Interviewer: The site on this bacterial acyl carrier protein mixes acidic and amide side chains with nonpolar ones. How does a nanobody cover such a surface without stranding polar groups away from water?

The target sequence is: MKRNAERLRCLAAEREGESICDFARDFDTRQVDTWIVRAVYEQLQYHLADVSPAFPVRASDRLKEDLLLDDDDLDMDIAQEVEQRAGRSLDDTSTNPYFGKVKTVRDLVMFFQSQPK

The starting nanobody is: QWQLVESGGGLVQAGGSLRLSCTASGRTISRDTMGWYRQTAGNEREWVAYIYNNGGTNYADSVKGRFTISRDNAKNTVYLQMNSLKPEDTAVYYCAASRVRFENGYPYREILSWGQGTPVTVSS

Predicted structure:
């Protein structure tokens, strides 16, 4: 098992009733593409569905420490799908201001926001 | 070990069409993200289009509505249909196989292989 399911189930229980709307409120949608916000939320939730259906993801969650995602989880199952859904190319990331700094779900959203269409 | 071979380039007048092909040998590409890039002299390669393993596509803004990427997994081949061609589309076009990686705090695209390139010249 790639993650501690009991820790994740406890986290989901603490957040019962939270939705994508609660998640989206953490972003200024005048400045952040809502397609990116939705894509990140839904791909993370889809990946965690075996542990808890409709896992209530928060922007402050740390990808590795809180959601227990490793690099293999993050590459094909999450980042590639977000690239496709949001239309933000990962072809050149060297000038991205979040280069080397993606630790939280918020950081992941902002990383994609900083990539060109 | 394995290779991508492009074909279908050539000289065409502005407003015309070309269809590029990219065939892989030595690897089944149906699970890869396939893409087309182009390069003019003195510049870096420019991304043109991706087609993902699930069949979804993305296009650079400069080609949206004019270019279509597609794949035929039975032939291990990816296509780029280029319509309404303009002189600024003149470039060497490269096929690439790639995947997304997440390492050291960021996601990025890893190129697995490049084709040799096929030249396209669009005359006015």
């Amino acid at each position: 098992m790639k993650r501690n399911a009991e820790r994740l189930r406890c986290l989901a229980a603490e957040r019962e009733g939270e939705s994508i709307c609660d998640f989206a409120r953490d972003f200024d949608t005048r400045q952040v593409d809502t397609w990116i916000v939705r894509a990140v939320y839904e791909q993370l939730q889809y990946h965690l569905a075996d542990v808890s259906p409709a896992f209530p993801v928060r922007a402050s969650d740390r990808l590795k420490e809180d959601l227990l995602l490793d690099d293999d989880d993050l590459d094909m199952d999450i980042a590639q799908e977000v690239e496709q859904r949001a239309g933000r190319s990962l072809d050149d990331t060297s000038t991205n201001p979040y280069f080397g700094k993606v630790k939280t779900v918020r950081d992941l959203v902002m990383f994609f926001q900083s990539q060109p269409k | 070990q394995w290779q991508l071979v492009e074909s279908g380039g050539g000289l065409v007048q502005a407003g015309g069409s070309l269809r590029l092909s990219c065939t892989a040998s030595g690897r089944t590409i149906s699970r890869d993200t396939m893409g087309w890039y182009r390069q003019t002299a003195g510049n870096e390669r420019e991304w043109v289009a991706y087609i993902y393993n699930n069949g979804g596509t993305n296009y650079a803004d400069s080609v949206k509505g004019r270019f279509t990427i597609s794949r035929d997994n039975a032939k291990n081949t990816v296509y780029l249909q280029m319509n309404s061609l303009k002189p600024e589309d003149t470039a060497v076009y490269y096929c690439a196989a790639s995947r997304v990686r997440f390492e050291n705090g960021y996601p990025y695209r890893e190129i697995l292989s490049w084709g040799q390139g096929t030249p396209v010249t669009v005359s006015s």

Designer: Nothing here is measured in a lab: the structures and the effects of substitutions are all computed. Numbering runs sequentially along each chain, without an antibody scheme. At the start, the binder's CDR2 meets a helix bearing target Q80, E83 and Q84, while its framework touches the loop at target S89 and D91. CDR3 lies across target L74, A79, L90 and F111 and pairs with the backbone of target K101 and V102. Each design is compared with its parent, the best design so far.

Interviewer: What comes of T57A in CDR2 with I111Y in CDR3?

Designer: The prediction is essentially unchanged, so the parent stays. Binder position 57 has no steady contact either way. Tyrosine adds a hydrogen bond to target D91 that isoleucine cannot make, but binder Y37 stops packing there and binder Y50 loses its bonds to target S89 and D91. These changes may cancel out.

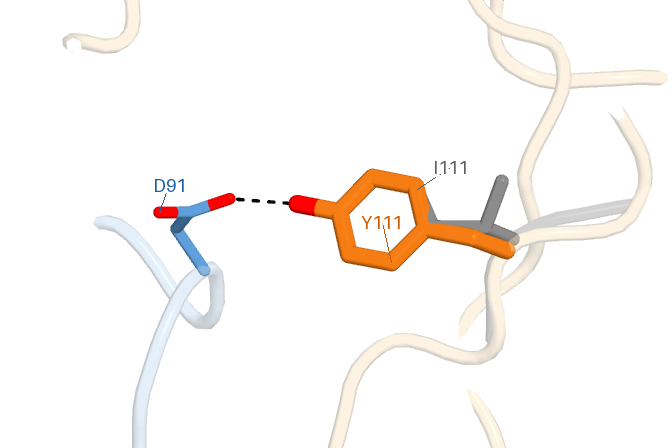
I111Y beside target D91, with the old side chain gray, the new one orange and the target blue. These views use one predicted model apiece and draw its polar contacts as dashes; some don't hold up in repeat predictions, and the text doesn't count them.

Interviewer: How about N53S in CDR2, with V100L and E103V in CDR3?

Designer: That gives a large predicted loss. In the parent, binder V100 rests against target A79, Q80 and L90, while the other two residues only graze the target. The new design has no reliable pose, so contacts cannot explain the result.

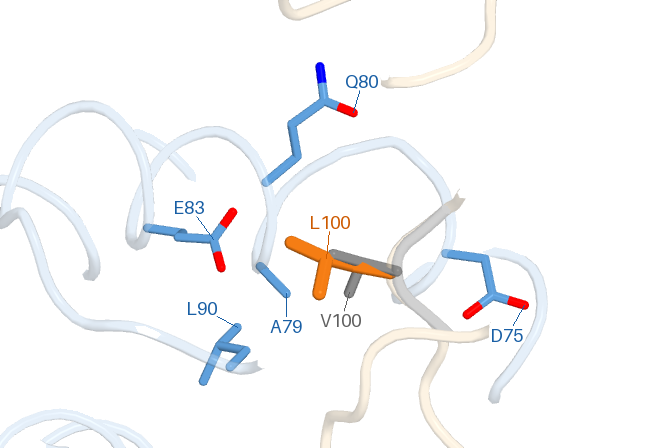
V100L with target A79, Q80 and L90.

Interviewer: And V100L paired with I111Y?

Designer: It is a predicted loss. Leucine keeps valine's partners, and the tyrosine again bonds to target D91. Elsewhere, binder T33 and Y50 lose hydrogen bonds to target Q80 and S89 respectively, suggesting that the larger side chains unsettle other parts of this parent's interface.

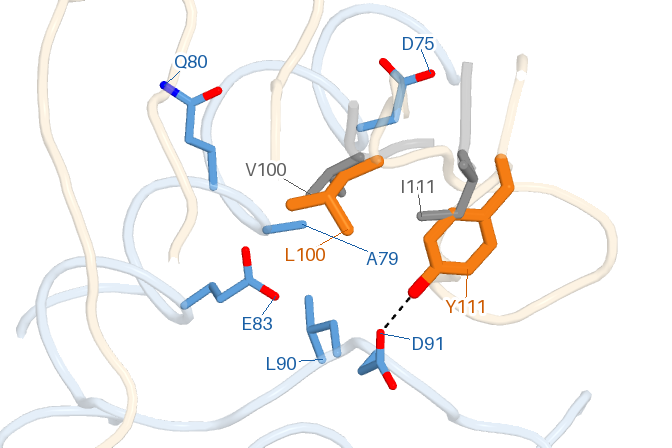
V100L and I111Y with target A79, Q80, L90 and D91.

Interviewer: What if V100L comes with G56K in CDR2, and G105S and Y106H in CDR3?

Designer: The predicted loss is large. The lysine reaches target Q84, the leucine adds target E83, and the serine preserves glycine's backbone pairing. Histidine gives up tyrosine's packing against target T93 and bonds to the backbone of target G100. Meanwhile binder T33, Y50 and N58 shed hydrogen bonds, which the added contacts apparently do not make up for.

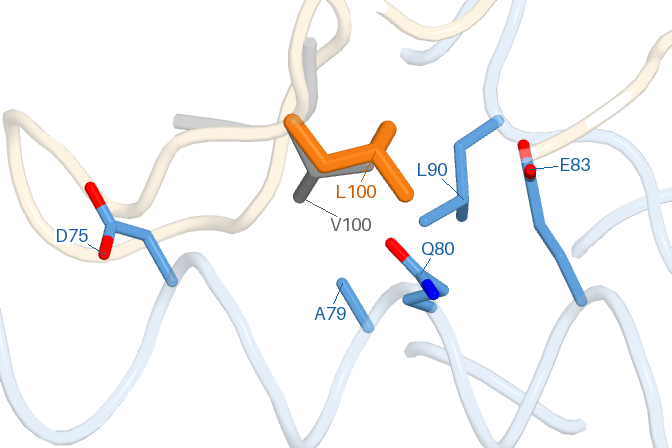
V100L among target A79, Q80, E83 and L90.

Interviewer: Take Y50W and N58F in CDR2, with R99G and V100L in CDR3.

Designer: A large loss is predicted, with no dependable placement on the target. In the parent, binder Y50 bonds to target S89 and D91, and binder N58 to the backbone of target E83 and Q84. The substitutions remove the hydroxyl and amide, and glycine may loosen CDR3, but their effects cannot be separated.

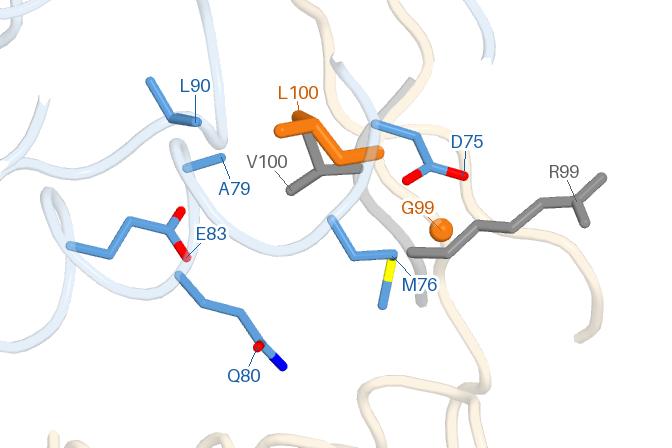
V100L and R99G near target D75, M76, A79 and Q80.

Interviewer: What do N54S in CDR2 and P107L in CDR3 do?

Designer: They bring a predicted gain, and both carry forward. Serine keeps the hydrogen bond to target Q84. Leucine retains proline's contacts with target F111 and F112, trades target L90 for A79, and makes a backbone hydrogen bond to target T93. Binder F102 and G105 also gain backbone bonds, to target D75 and G100 respectively. A flexible nonpolar side chain may seat the loop better, though the serine could contribute too.

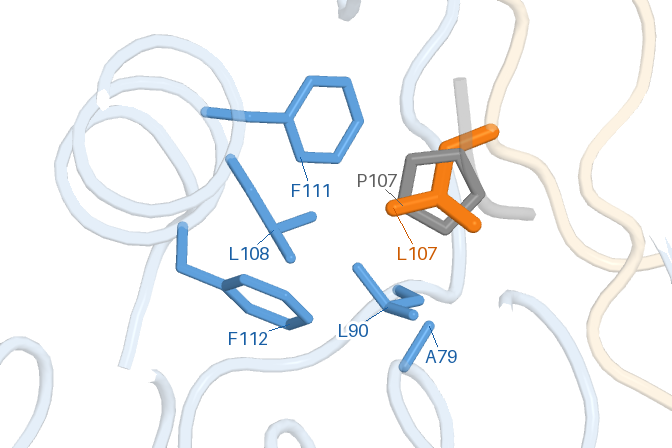
P107L with target A79, L90, F111 and F112.

Interviewer: From that parent, how does S54E fare with F102N and L107E in CDR3?

Designer: It suffers a large predicted loss, and its pose is uncertain. The parent's F102 covers target D71, L74, D75 and V102, and its L107 sits among nonpolar groups. Making both polar probably sacrifices that packing, and the new glutamates may be repelled by this acidic site.

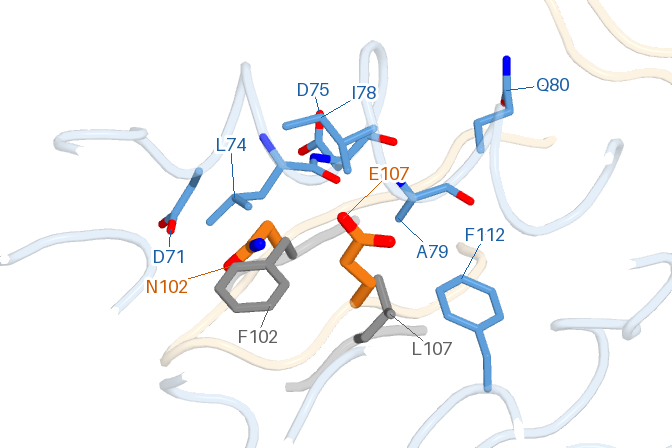
L107E and F102N laid onto the parent's pose, near target L74, D75, A79 and F112.

Interviewer: Suppose T57A, V100L and I111Y are combined with N104D in CDR3.

Designer: The result is a predicted gain, making this the parent. Leucine picks up target A79 in place of D75, and tyrosine bonds to the backbone of target D91. The alanine and aspartate only brush the target. Binder Y50 switches its bond from target D91 to S89, and binder S54 loses its bond to target Q84. Three of these substitutions appear earlier without a gain, so they may depend on the new background, or N104D may matter.

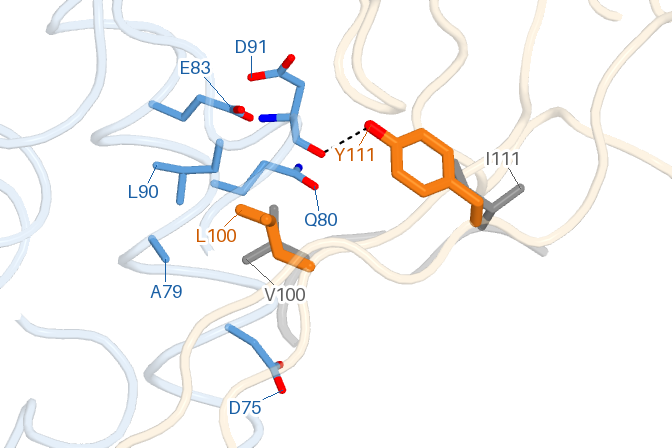
V100L and I111Y beside target A79, L90 and D91.

Interviewer: Within CDR3, what about L100V, F102L, Y106G and Y111I?

Designer: Together they cause a large predicted loss. Valine keeps the same partners, but leucine at 102 holds only target V102, letting go of target K64, L74 and D75. Glycine hardly reaches target F99 and G100, and isoleucine drops the bond to target D91. Thinner packing along the loop is a plausible cause.

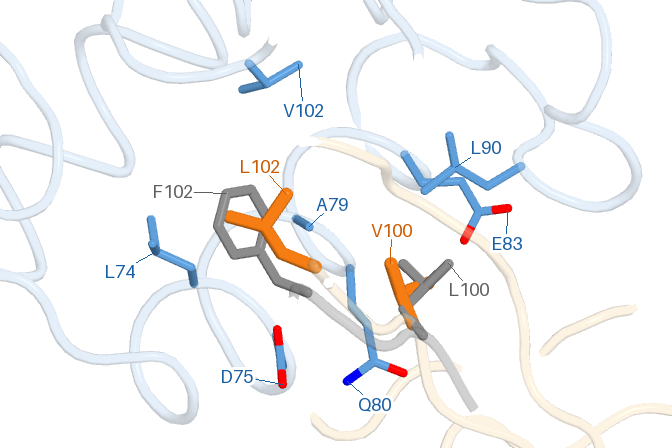
L100V and F102L with target L74, D75, L90 and V102.

Interviewer: And Y50F and G56L in CDR2, along with F102R?

Designer: Here the predicted loss is large, and no pose can be trusted. Phenylalanine lacks the hydroxyl of binder Y50, which bonds to target S89. Arginine might seem suited to the nearby acids, but it replaces a ring lying against target L74 and V102, and target K64 could repel it.

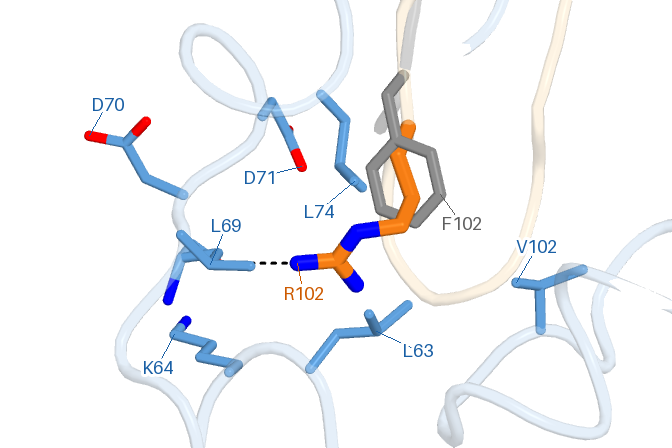
F102R amid target K64, D71, L74 and V102.

Interviewer: What happens with N58F and L107V?

Designer: The pair produces a large predicted loss. Phenylalanine packs against target E83 instead of bonding to its backbone. Valine keeps target F111 and the backbone bond to target T93, but loses target A79, L90 and F112. It may be too short for that patch, although N58F could share the responsibility.

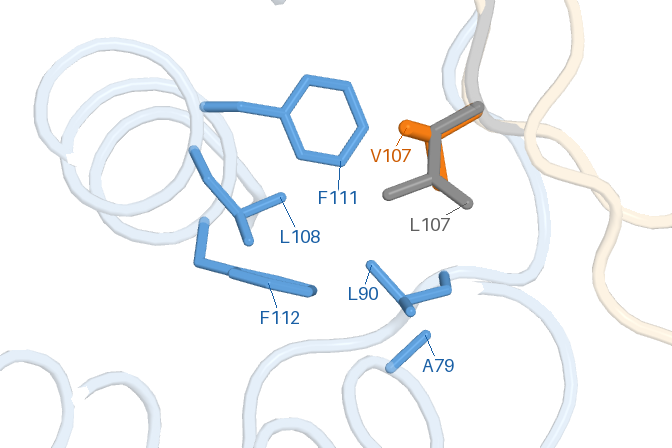
L107V with target A79, L90, F111 and F112.

Interviewer: Consider M34V in CDR1, with N58A and E103V.

Designer: This design shows a predicted gain and becomes the parent. Alanine gives up the bond to the backbone of target E83 and settles against target Q84. Binder position 34 has no steady contact, and position 103 only skims target D71, before and after. Binder T33 also loses its bond to target Q80, so the contacts do not readily explain the gain.

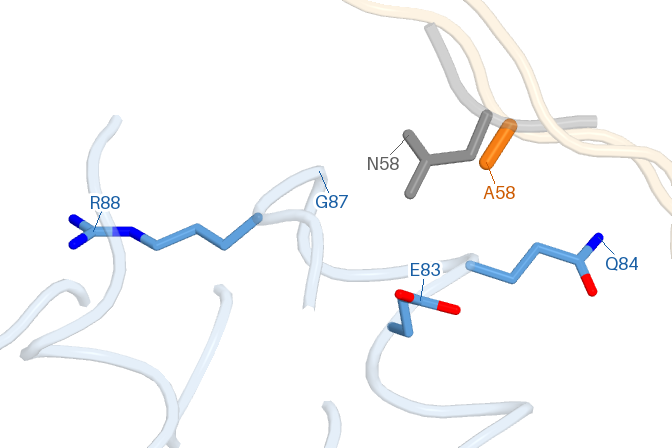
N58A near target E83, Q84, G87 and R88.

Interviewer: Where do Y52K and A58N in CDR2 lead, with L100V and F102L?

Designer: To a large predicted loss. Binder Y52 lies against target Q80 and Q84 and bonds to target E83, whereas lysine merely grazes Q84. Asparagine finds no steady partner, valine keeps the same ones, and leucine at 102 stops packing against target K64 and D75. Losing both aromatic rings may be the main cost.

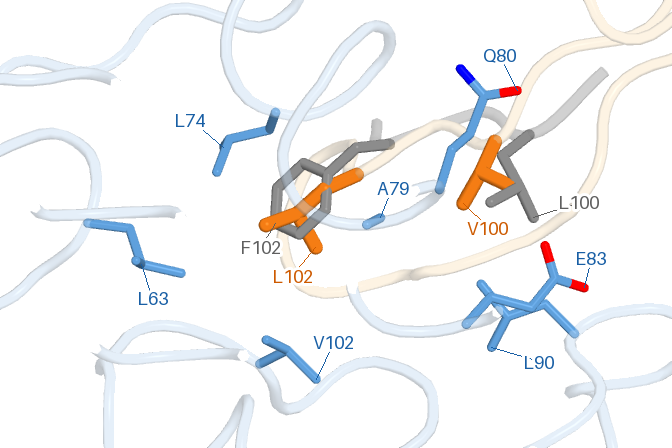
F102L and L100V with target L74, A79, L90 and V102.

Interviewer: What about N53S, A58N, L100V and D104G?

Designer: That is also a large predicted loss. Serine loses the bond that binder N53 now makes to target Q80, and asparagine loses alanine's packing against target Q84. Valine shifts from target A79 and Q80 toward D75, while binder position 104 stays peripheral. The predicted hold on this helix appears to loosen in several places.

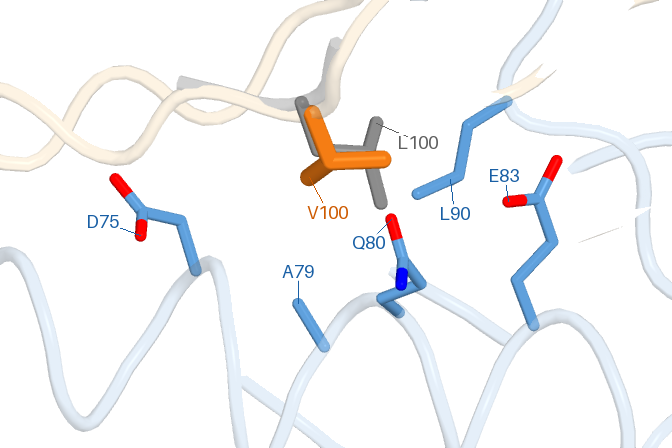
L100V beside target D75, A79, Q80 and L90.

Interviewer: How does T33Y in CDR1 do with D104K, G105V and Y106H?

Designer: The prediction is a large loss, without a credible pose. The parent's G105 pairs with the backbone of target G100, K101 and V102, and its Y106 rests on target F99 and G100. Branched valine might obstruct that close approach, but the other substitutions cloud the inference.

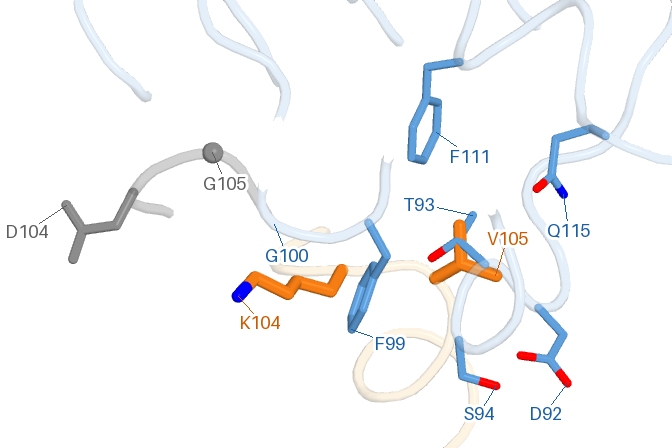
G105V and D104K laid onto the parent's pose, near target T93, F99, G100 and F111.

Interviewer: What follows from G56H in CDR2, with F102E and L107F in CDR3?

Designer: They lead to a large predicted loss, with the pose left in doubt. Binder G56 scarcely meets target Q84 in the parent. Glutamate replaces the ring covering target L74 and V102 and would put a negative charge near target D75. Phenylalanine stays nonpolar, but may be too bulky for the space leucine fills among target A79, L90 and F111. Any of the three could contribute.

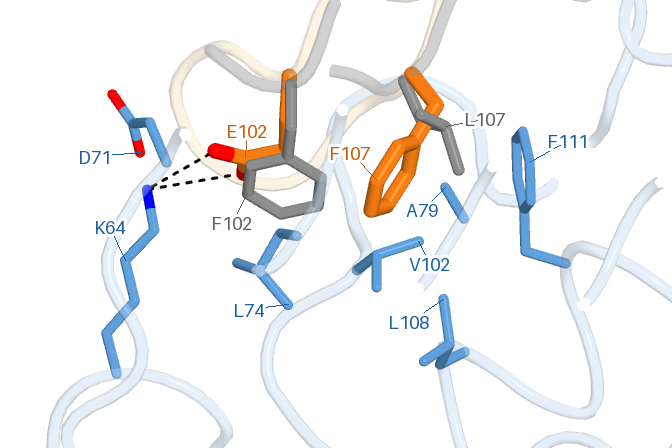
L107F and F102E with target K64, L74, A79, V102 and F111.

Interviewer: And G105V with N53L?

Designer: Again the predicted loss is large and the placement unresolved. Leucine has no side-chain amide to bond with target Q80, and valine may disturb the backbone pairing. Serine at binder position 105 keeps that pairing in an earlier design, so glycine is not strictly needed to form it.

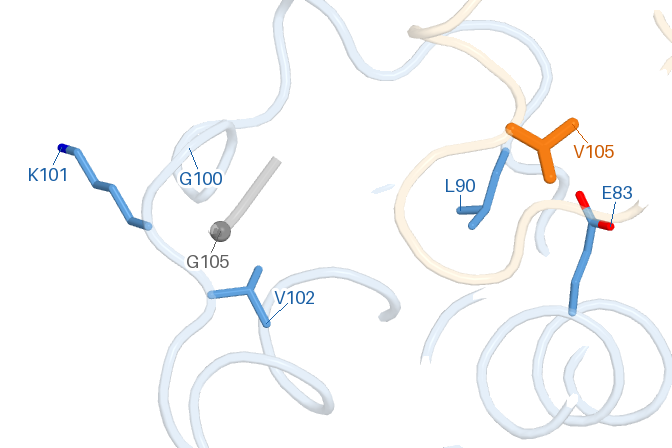
G105V laid onto the parent's pose, near target G100, K101 and V102.

Interviewer: What of Y50H, Y52H and A57S in CDR2, with R109M in CDR3?

Designer: A large predicted loss results, with no convincing pose. In the parent, binder Y50 bonds to target S89, binder Y52 bonds to target E83, and binder R109 forms a salt bridge with that same glutamate. Binder A57 only brushes target Q84. The shorter histidines may not reach the tyrosines' partners, and uncharged methionine cannot form the bridge, which could leave target E83 without a polar partner.

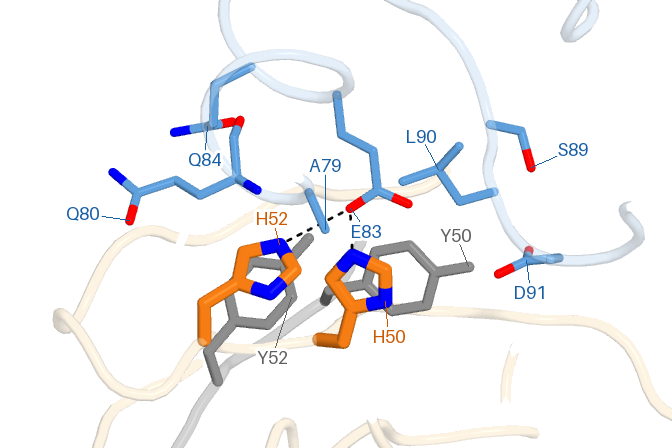
Y52H and Y50H with target Q80, E83, Q84 and S89.

Interviewer: Which design comes out best overall?

Designer: The one carrying M34V, N54S, T57A, N58A, V100L, E103V, N104D, P107L and I111Y. It shows a large predicted gain over the start, and its interface is modelled with confidence.

Its sequence is: QWQLVESGGGLVQAGGSLRLSCTASGRTISRDTVGWYRQTAGNEREWVAYIYNSGGAAYADSVKGRFTISRDNAKNTVYLQMNSLKPEDTAVYYCAASRLRFVDGYLYREYLSWGQGTPVTVSS

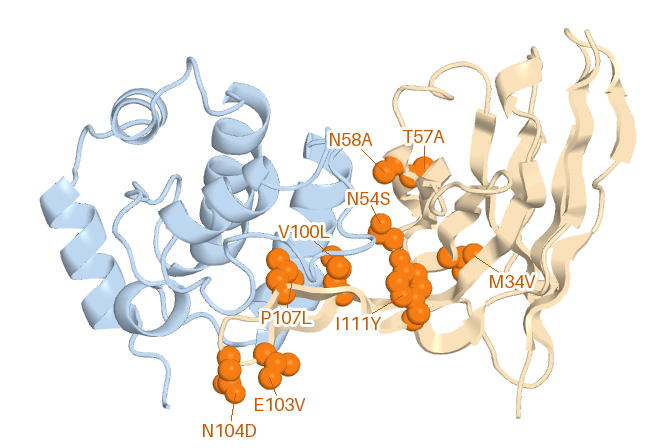
The whole final complex, with the target pale blue, the binder pale orange and the side chains that differ from the start as orange spheres.

Interviewer: So what does this target want from a binder?

Designer: The predictions favor a CDR3 that covers the nonpolar patches with side chains of fitting size: leucines at binder positions 100 and 107 against target A79 and L90, phenylalanine at 102 over target L74 and V102, and tyrosine at 106 on target F99. Glycine at binder position 105 suits the close pairing with the target's backbone.

Around that core, they favor partners for the target's polar groups. Binder Y52 and R109 engage target E83, binder N53 bonds to target Q80, and binder W47, Y50 and Y111 meet the loop at target S89 and D91. A small alanine at binder position 58 fits beside target Q84.

They disfavor designs that put charged or polar side chains at binder positions 102 and 107, resize the leucine at 107, place valine at 105 or replace the CDR2 tyrosines. Because the substitutions come in groups, each of these preferences is an inference, and as V100L suggests, the same substitution can fare differently in different company.